Side-chain changes in a minibinder against a Microcystis HEAT repeat protein

The target is a HEAT repeat domain-containing protein from Microcystis.

Target sequence: MPYLASCLSDTNPDIRIITAESIGKIGSEKAISYLIQSLQDTEVKVRVTATIALGEIGLEDVIPYLVNVCSDEDDSVRFSAVDALGKIGSRYAVN

Starting binder: MLSKEAFKAAVKKLIKMDEKEVEKYIDEVKEKSEKKPLGEFILIIAYLQLIVAEAKKKDPEKAELYKREQKRIQKWFVEVYEKRKKQ

Folding the sequences together gives this model.
Amino acid sequence: MPYLASCLSDTNPDIRIITAESIGKIGSEKAISYLIQSLQDTEVKVRVTATIALGEIGLEDVIPYLVNVCSDEDDSVRFSAVDALGKIGSRYAVN
Amino acid sequence: MLSKEAFKAAVKKLIKMDEKEVEKYIDEVKEKSEKKPLGEFILIIAYLQLIVAEAKKKDPEKAELYKREQKRIQKWFVEVYEKRKKQ
């Protein structure tokens, strides 16, 4: 995880995108803090990828962060957050 | 789920409101959402944040009002969500 997490700070946004995707597929709870930092990335595609990844992890602890992403400046990021929350909500509804 | 037409209508309505009307609208949504099951509460507030963000983009003259309300919604949501999660 530390090697993969350090790639989230790579100067190349394509590396940051691929890294966020990989962290999301691993799905570990430890990945959440790294992906949360990616929500502040300057690159729209990195923020979208991190948002999707957090939704795929699907832990209830990410919900407040995804609600905050609904306020993002970019509409693609905002709609990705609503979609991620919808996916988590359907799983969560069995509570 | 809020339809595309309903979303657009909500944004248009919010932009026409003055500061006190915006605050009242948001407070009413917050109050109604608290009475809903947790999953519905989350989605209502997610859509509220989306509506305010779109209003901020379309009505930059009141951007500081919307930005303040976004922060207030978020702080309030976290407090309510954390309490309900423990129940």

All structures and binding outcomes here are computed predictions, not measurements.

The first variant carries Q70N and F77Y in the binder's fourth helix, which presumably make it far inferior to the starting design at binding the target. Q70 rests against target S71, and F77 covers the target's nonpolar I63, P64 and V67. A hydroxyl may be costly to bury there, and asparagine has less reach than glutamine, but the variant cannot be placed reliably. The starting design remains the current lead.

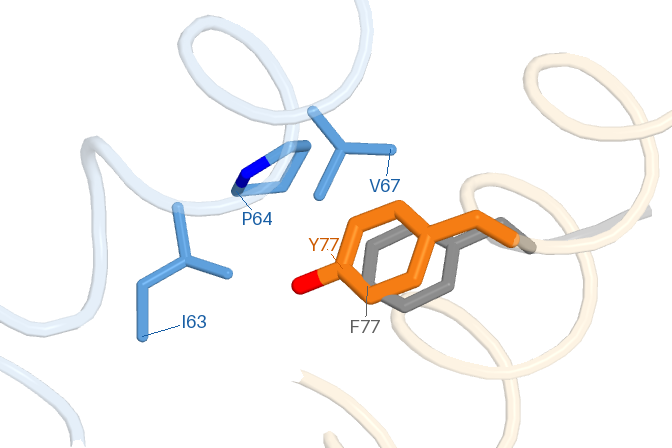
F77Y beside target I63, P64 and V67, with the old side chain gray, the new one orange and target residues blue. Each close-up shows one of several predicted models, with close polar atoms joined by dashes; the description keeps to bonds found in a majority of the models.

The Y47R and Q49I variant, altered in the third helix, shows much poorer predicted binding. Y47 lies on target V82, while Q49 meets C70 and hydrogen-bonds to S71. The new contacts are uncertain, but arginine brings charge toward a hydrophobic partner, and isoleucine's side chain cannot hydrogen-bond.

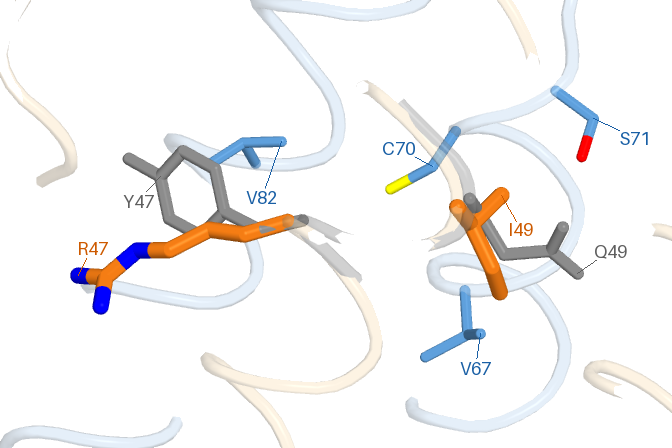
Q49I and Y47R with target V67, C70, S71 and V82.

With L43Y and Q49E present, the binder's hold is expected to loosen sharply. Binder L43 sits against target L85, where tyrosine may be too broad. Glutamate keeps the shape of Q49 but adds a charge beside target C70 and S71. No dependable complex emerges to separate these possibilities.

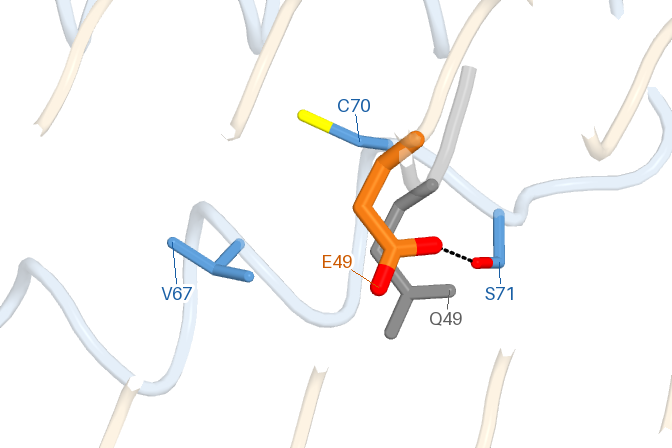
Q49E near target V67, C70 and S71.

A53L with Q74V presumably leaves the binder far behind the current lead, with no settled binding position. A53 fits against target S71 and R78, perhaps with little room to spare. Q74 lies along target N68 and hydrogen-bonds to the backbone of P64 and N68, which a valine side chain cannot do.

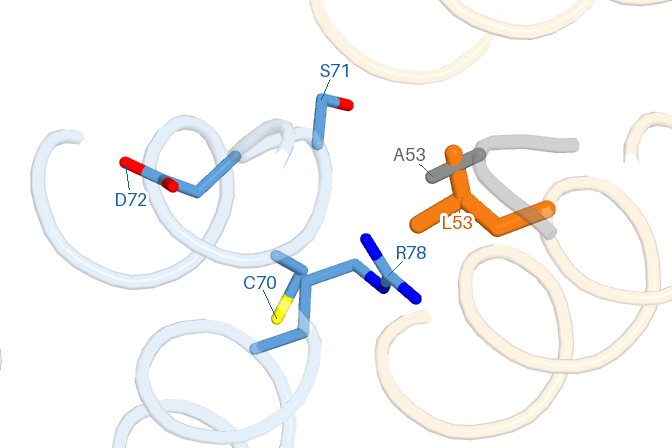
A53L among target C70, S71, D72 and R78.

The F77S and Y81H variant shows a steep fall in modelled binding. Both original rings cover target I63 and P64, and Y81 also hydrogen-bonds to the backbone of E60. Smaller, more polar replacements plausibly leave this patch poorly covered, although their placement is unresolved.

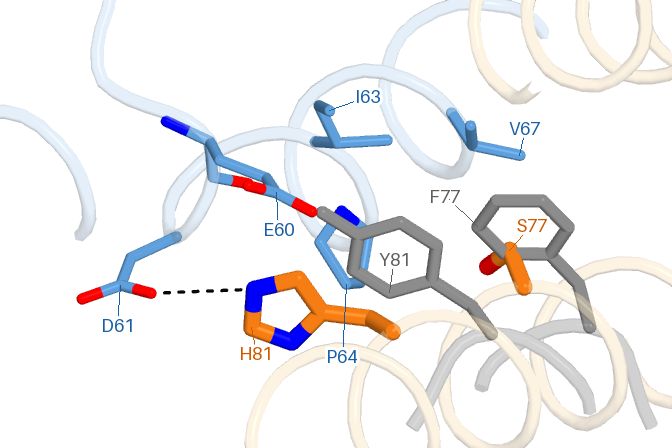
Y81H and F77S with target E60, D61, I63, P64 and V67.

Given L43F and V78P, the predicted grip weakens greatly, and no trustworthy arrangement is found. Phenylalanine puts a rigid ring where leucine meets target L85. Binder V78 only grazes target P64, but proline lacks the backbone hydrogen that a helix needs and could distort the fourth helix.

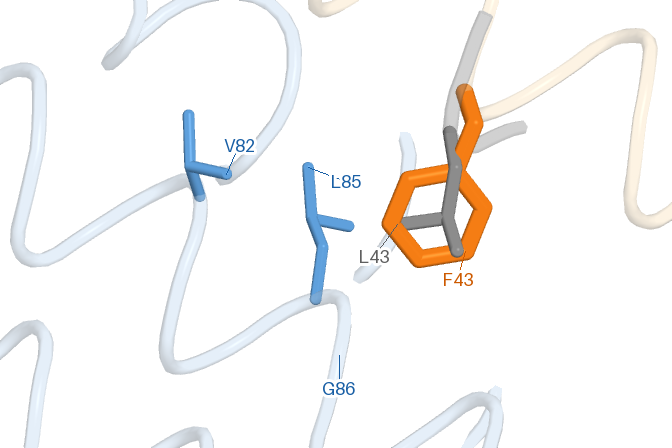
L43F near target V82, L85 and G86.

For binding, I42Q and L43W presumably yield a design much inferior to the current lead. The original residues make hydrophobic contacts with target I63 and L85, respectively. One becomes polar and the other much bulkier, and either could explain why the variant finds no clear seat.

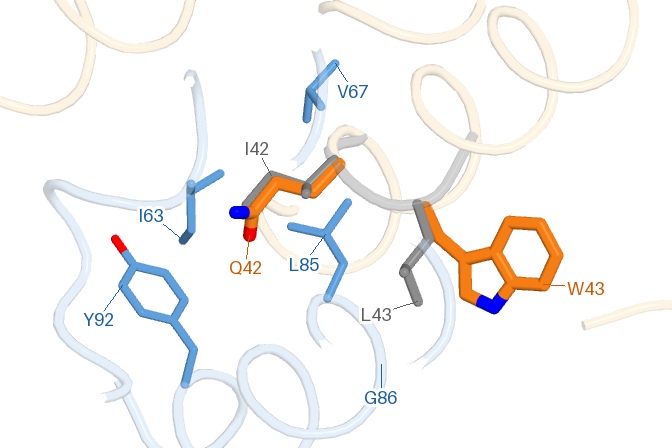
I42Q and L43W, overlaid on the earlier design's pose, with target I63, V67, L85, G86 and Y92.

The Q49R and K57Q variant shows far weaker computed binding, with its contacts undetermined. Arginine may crowd target C70 and S71, where Q49 fits. Binder K57 forms a salt bridge with target D75 while lying near the like-charged R78, so a neutral glutamine gives up the attraction along with the repulsion.

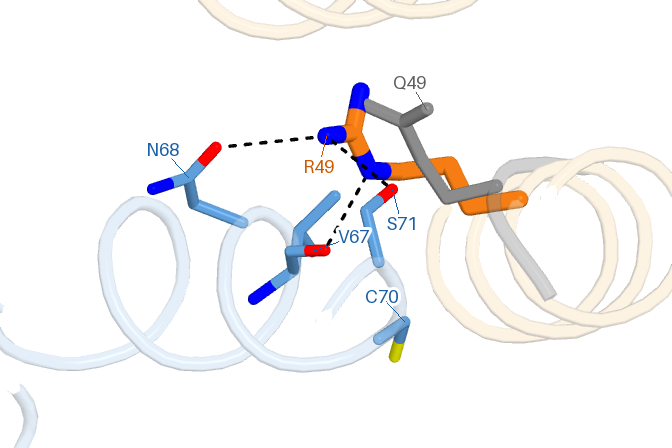
Q49R beside target V67, N68, C70 and S71.

Once I45Y and K85T are introduced, the hold is predicted to slacken severely. Binder I45 only skims target V67, whereas K85 leans on E60 and forms a salt bridge with D61. Threonine lacks lysine's reach and charge, and tyrosine adds bulk, but the modelled complex is too uncertain to assign blame.

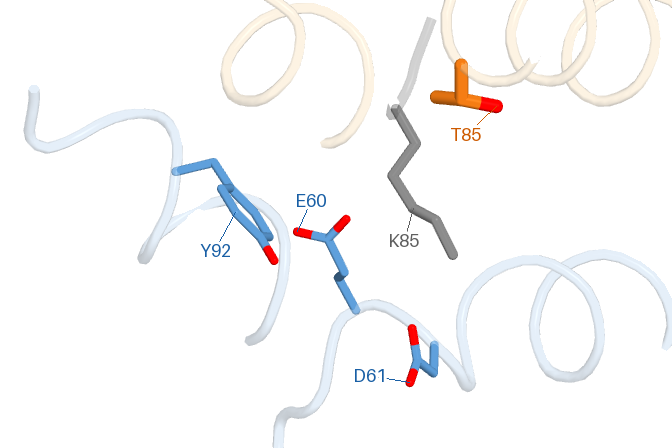
K85T with target E60, D61 and Y92.

Together, A46I and L50R presumably make a much worse binder than the current lead, and one that cannot be positioned with confidence. A46 lightly touches target C70 and L85, across a gap possibly too narrow for isoleucine. L50 lies against target R78 and F79, so its replacement risks setting one positive charge against another.

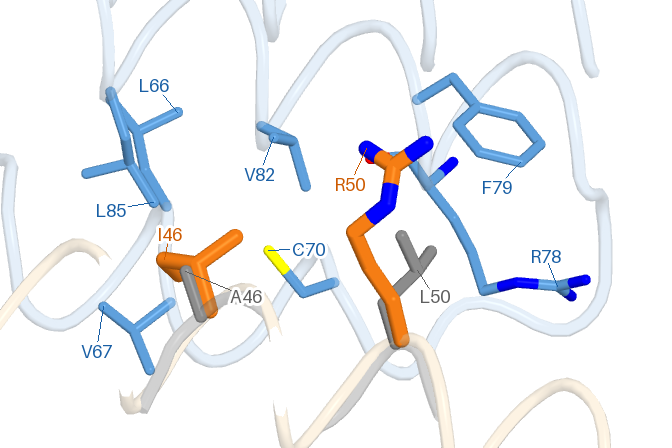
L50R and A46I, overlaid on the earlier design's pose, with target L66, V67, C70, R78, F79, V82 and L85.

The I42M and K57Y variant shows a large loss of predicted binding and no reliable fit. Methionine stays hydrophobic but changes the shape presented to target I63. Tyrosine cannot reproduce the lysine's salt bridge to target D75.

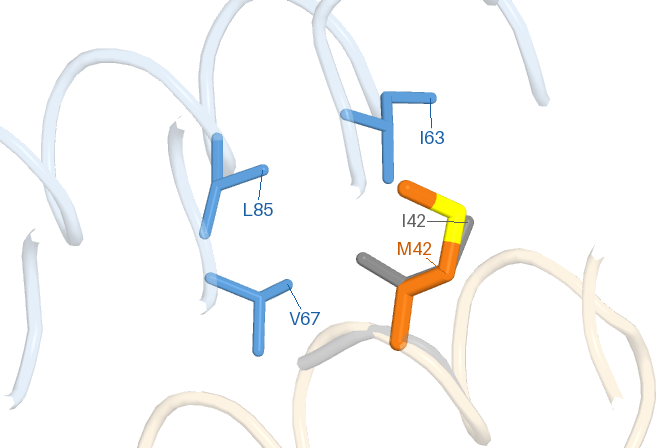
I42M, overlaid on the earlier design's pose, near target I63, V67 and L85.

With G39Y and Y81W in place, the binder's hold is expected to tighten. G39, in the third helix, has no steady target contact, whereas Y39 hydrogen-bonds to target E60 and lies against E60, I63, G89 and Y92. W81 gives up the hydrogen bond to E60's backbone but spreads over E60, I63 and P64. Elsewhere, binder L43 draws back from L85, Q49 loses its hydrogen bond to S71, and K85 no longer leans on E60. Added aromatic surface probably outweighs these losses, though neither change can be credited alone. This variant becomes the current lead.

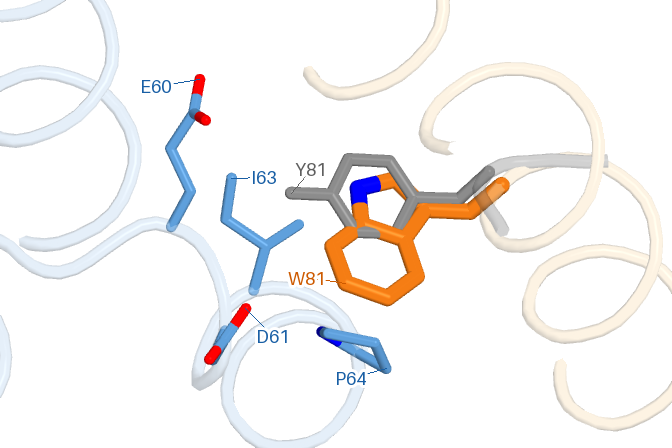
Y81W with target E60, D61, I63 and P64.

Added to this lead, A46Y and K57R presumably make binding far inferior, leaving no credible docking position. Arginine preserves the charge that pairs with target D75, though in a larger group near R78. Tyrosine is a big addition beside target C70 and L85, and, as with isoleucine, crowding is a reasonable suspicion.

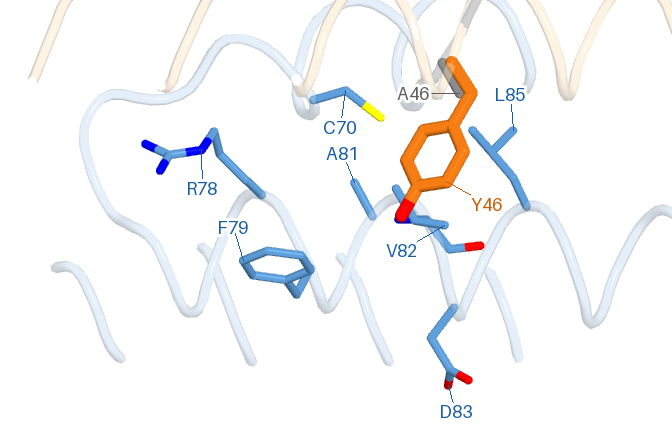
A46Y, overlaid on the earlier design's pose, among target C70, R78, F79, A81, V82, D83 and L85.

The L50Y and K57F variant shows much poorer modelled binding. In the current lead, L50 nestles among target C70, R78 and V82, where a ring may not fit, and phenylalanine offers D75 no charge. Where the new rings would sit is unclear.

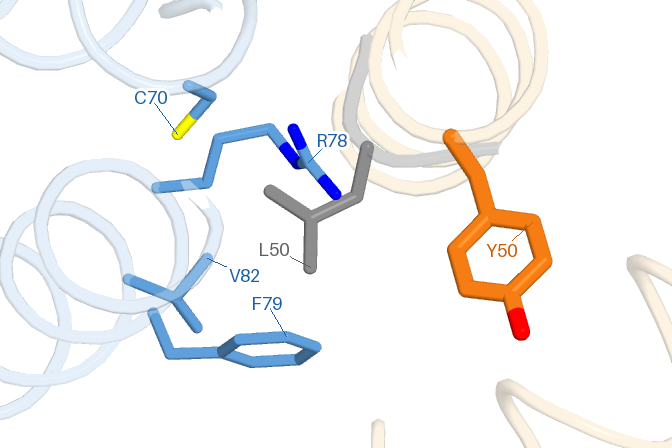
L50Y, overlaid on the earlier design's pose, with target C70, R78, F79 and V82.

When I45V and K57H are present, the predicted hold loosens greatly. V45 brushes target V67 just as isoleucine does. H57 has no steady target contact, so the D75 salt bridge disappears, and the one between binder K56 and target E73 goes too. The lost charge pairs are the likelier cause.

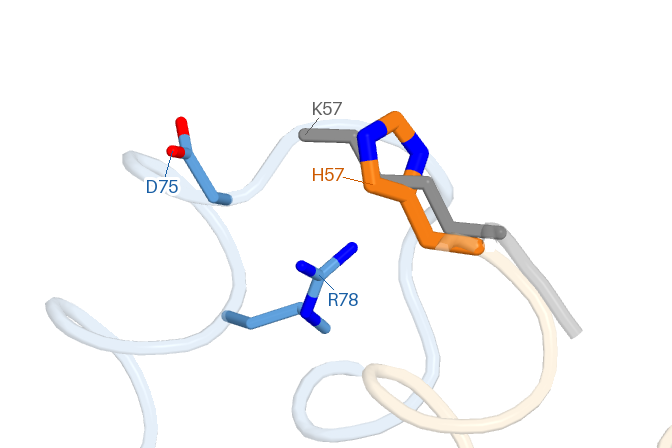
K57H near target D75 and R78.

K56H and Q74T presumably put the binder well below the current lead in binding, by a wide margin. H56 loses the salt bridge to E73, in a target loop. T74 still touches and hydrogen-bonds to target N68, but glutamine's bonds to the backbone of P64 and N68 are gone, probably for lack of reach. A new contact between binder L38 and target Y92 evidently does not compensate.

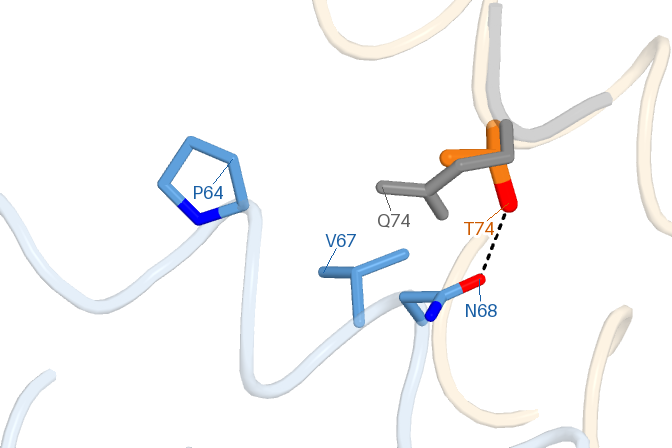
Q74T with target P64, V67 and N68.

The F7Y and L43M variant shows better predicted binding than the current lead. F7, in the first helix, has no steady target contact, while Y7 just reaches target R78 and F79. L43 only skirts target L85 and G86 in the lead, and M43 restores a close fit to L85. A slim, flexible chain may suit this spot better than the rings tried earlier, though Y7 may also contribute. Both changes are kept.

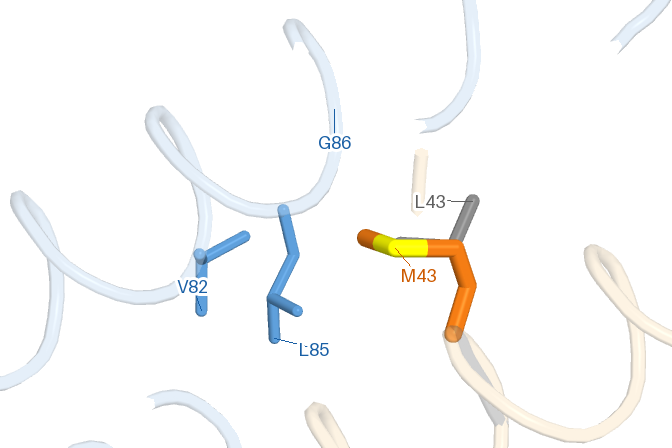
L43M beside target V82, L85 and G86.

The best design overall therefore carries F7Y, G39Y, L43M and Y81W. It is predicted to bind better than the starting design, with a confidently modelled interface.

Final binder: MLSKEAYKAAVKKLIKMDEKEVEKYIDEVKEKSEKKPLYEFIMIIAYLQLIVAEAKKKDPEKAELYKREQKRIQKWFVEVWEKRKKQ

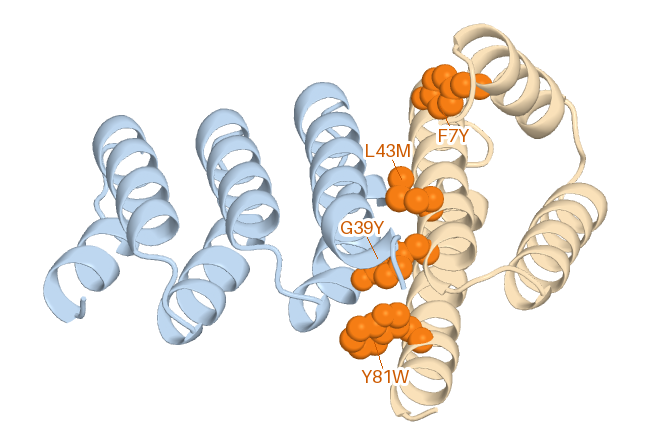
The whole final complex, with the target pale blue, the binder pale orange and side chains that differ from the start as orange spheres.

The predictions favor hydrophobic cover of the target's helices by the binder's third and fourth helices. Binder F77 and W81 shield target I63 and P64, with I42 also on I63. Y39 rests on target I88 and G89 in the final model, M43 on L85, Y47 on V82, and L50 on R78 and F79. Small residues appear to suit binder positions 46 and 53.

Among polar residues, the predictions favor glutamine at binder position 74 to reach the target backbone, and at 49 and 70 beside S71. Binder E54 pairs with target R78, and K85 with D61. Lysines at 56 and 57 also seem worth keeping, although their salt bridges do not persist in the final model.

The predictions argue against rings at binder positions 43, 46 and 50, added charge at 47, 49 and 50, more polar residues at 42 and 77, and proline within the fourth helix. Every change is tested with a partner, so each preference remains an inference.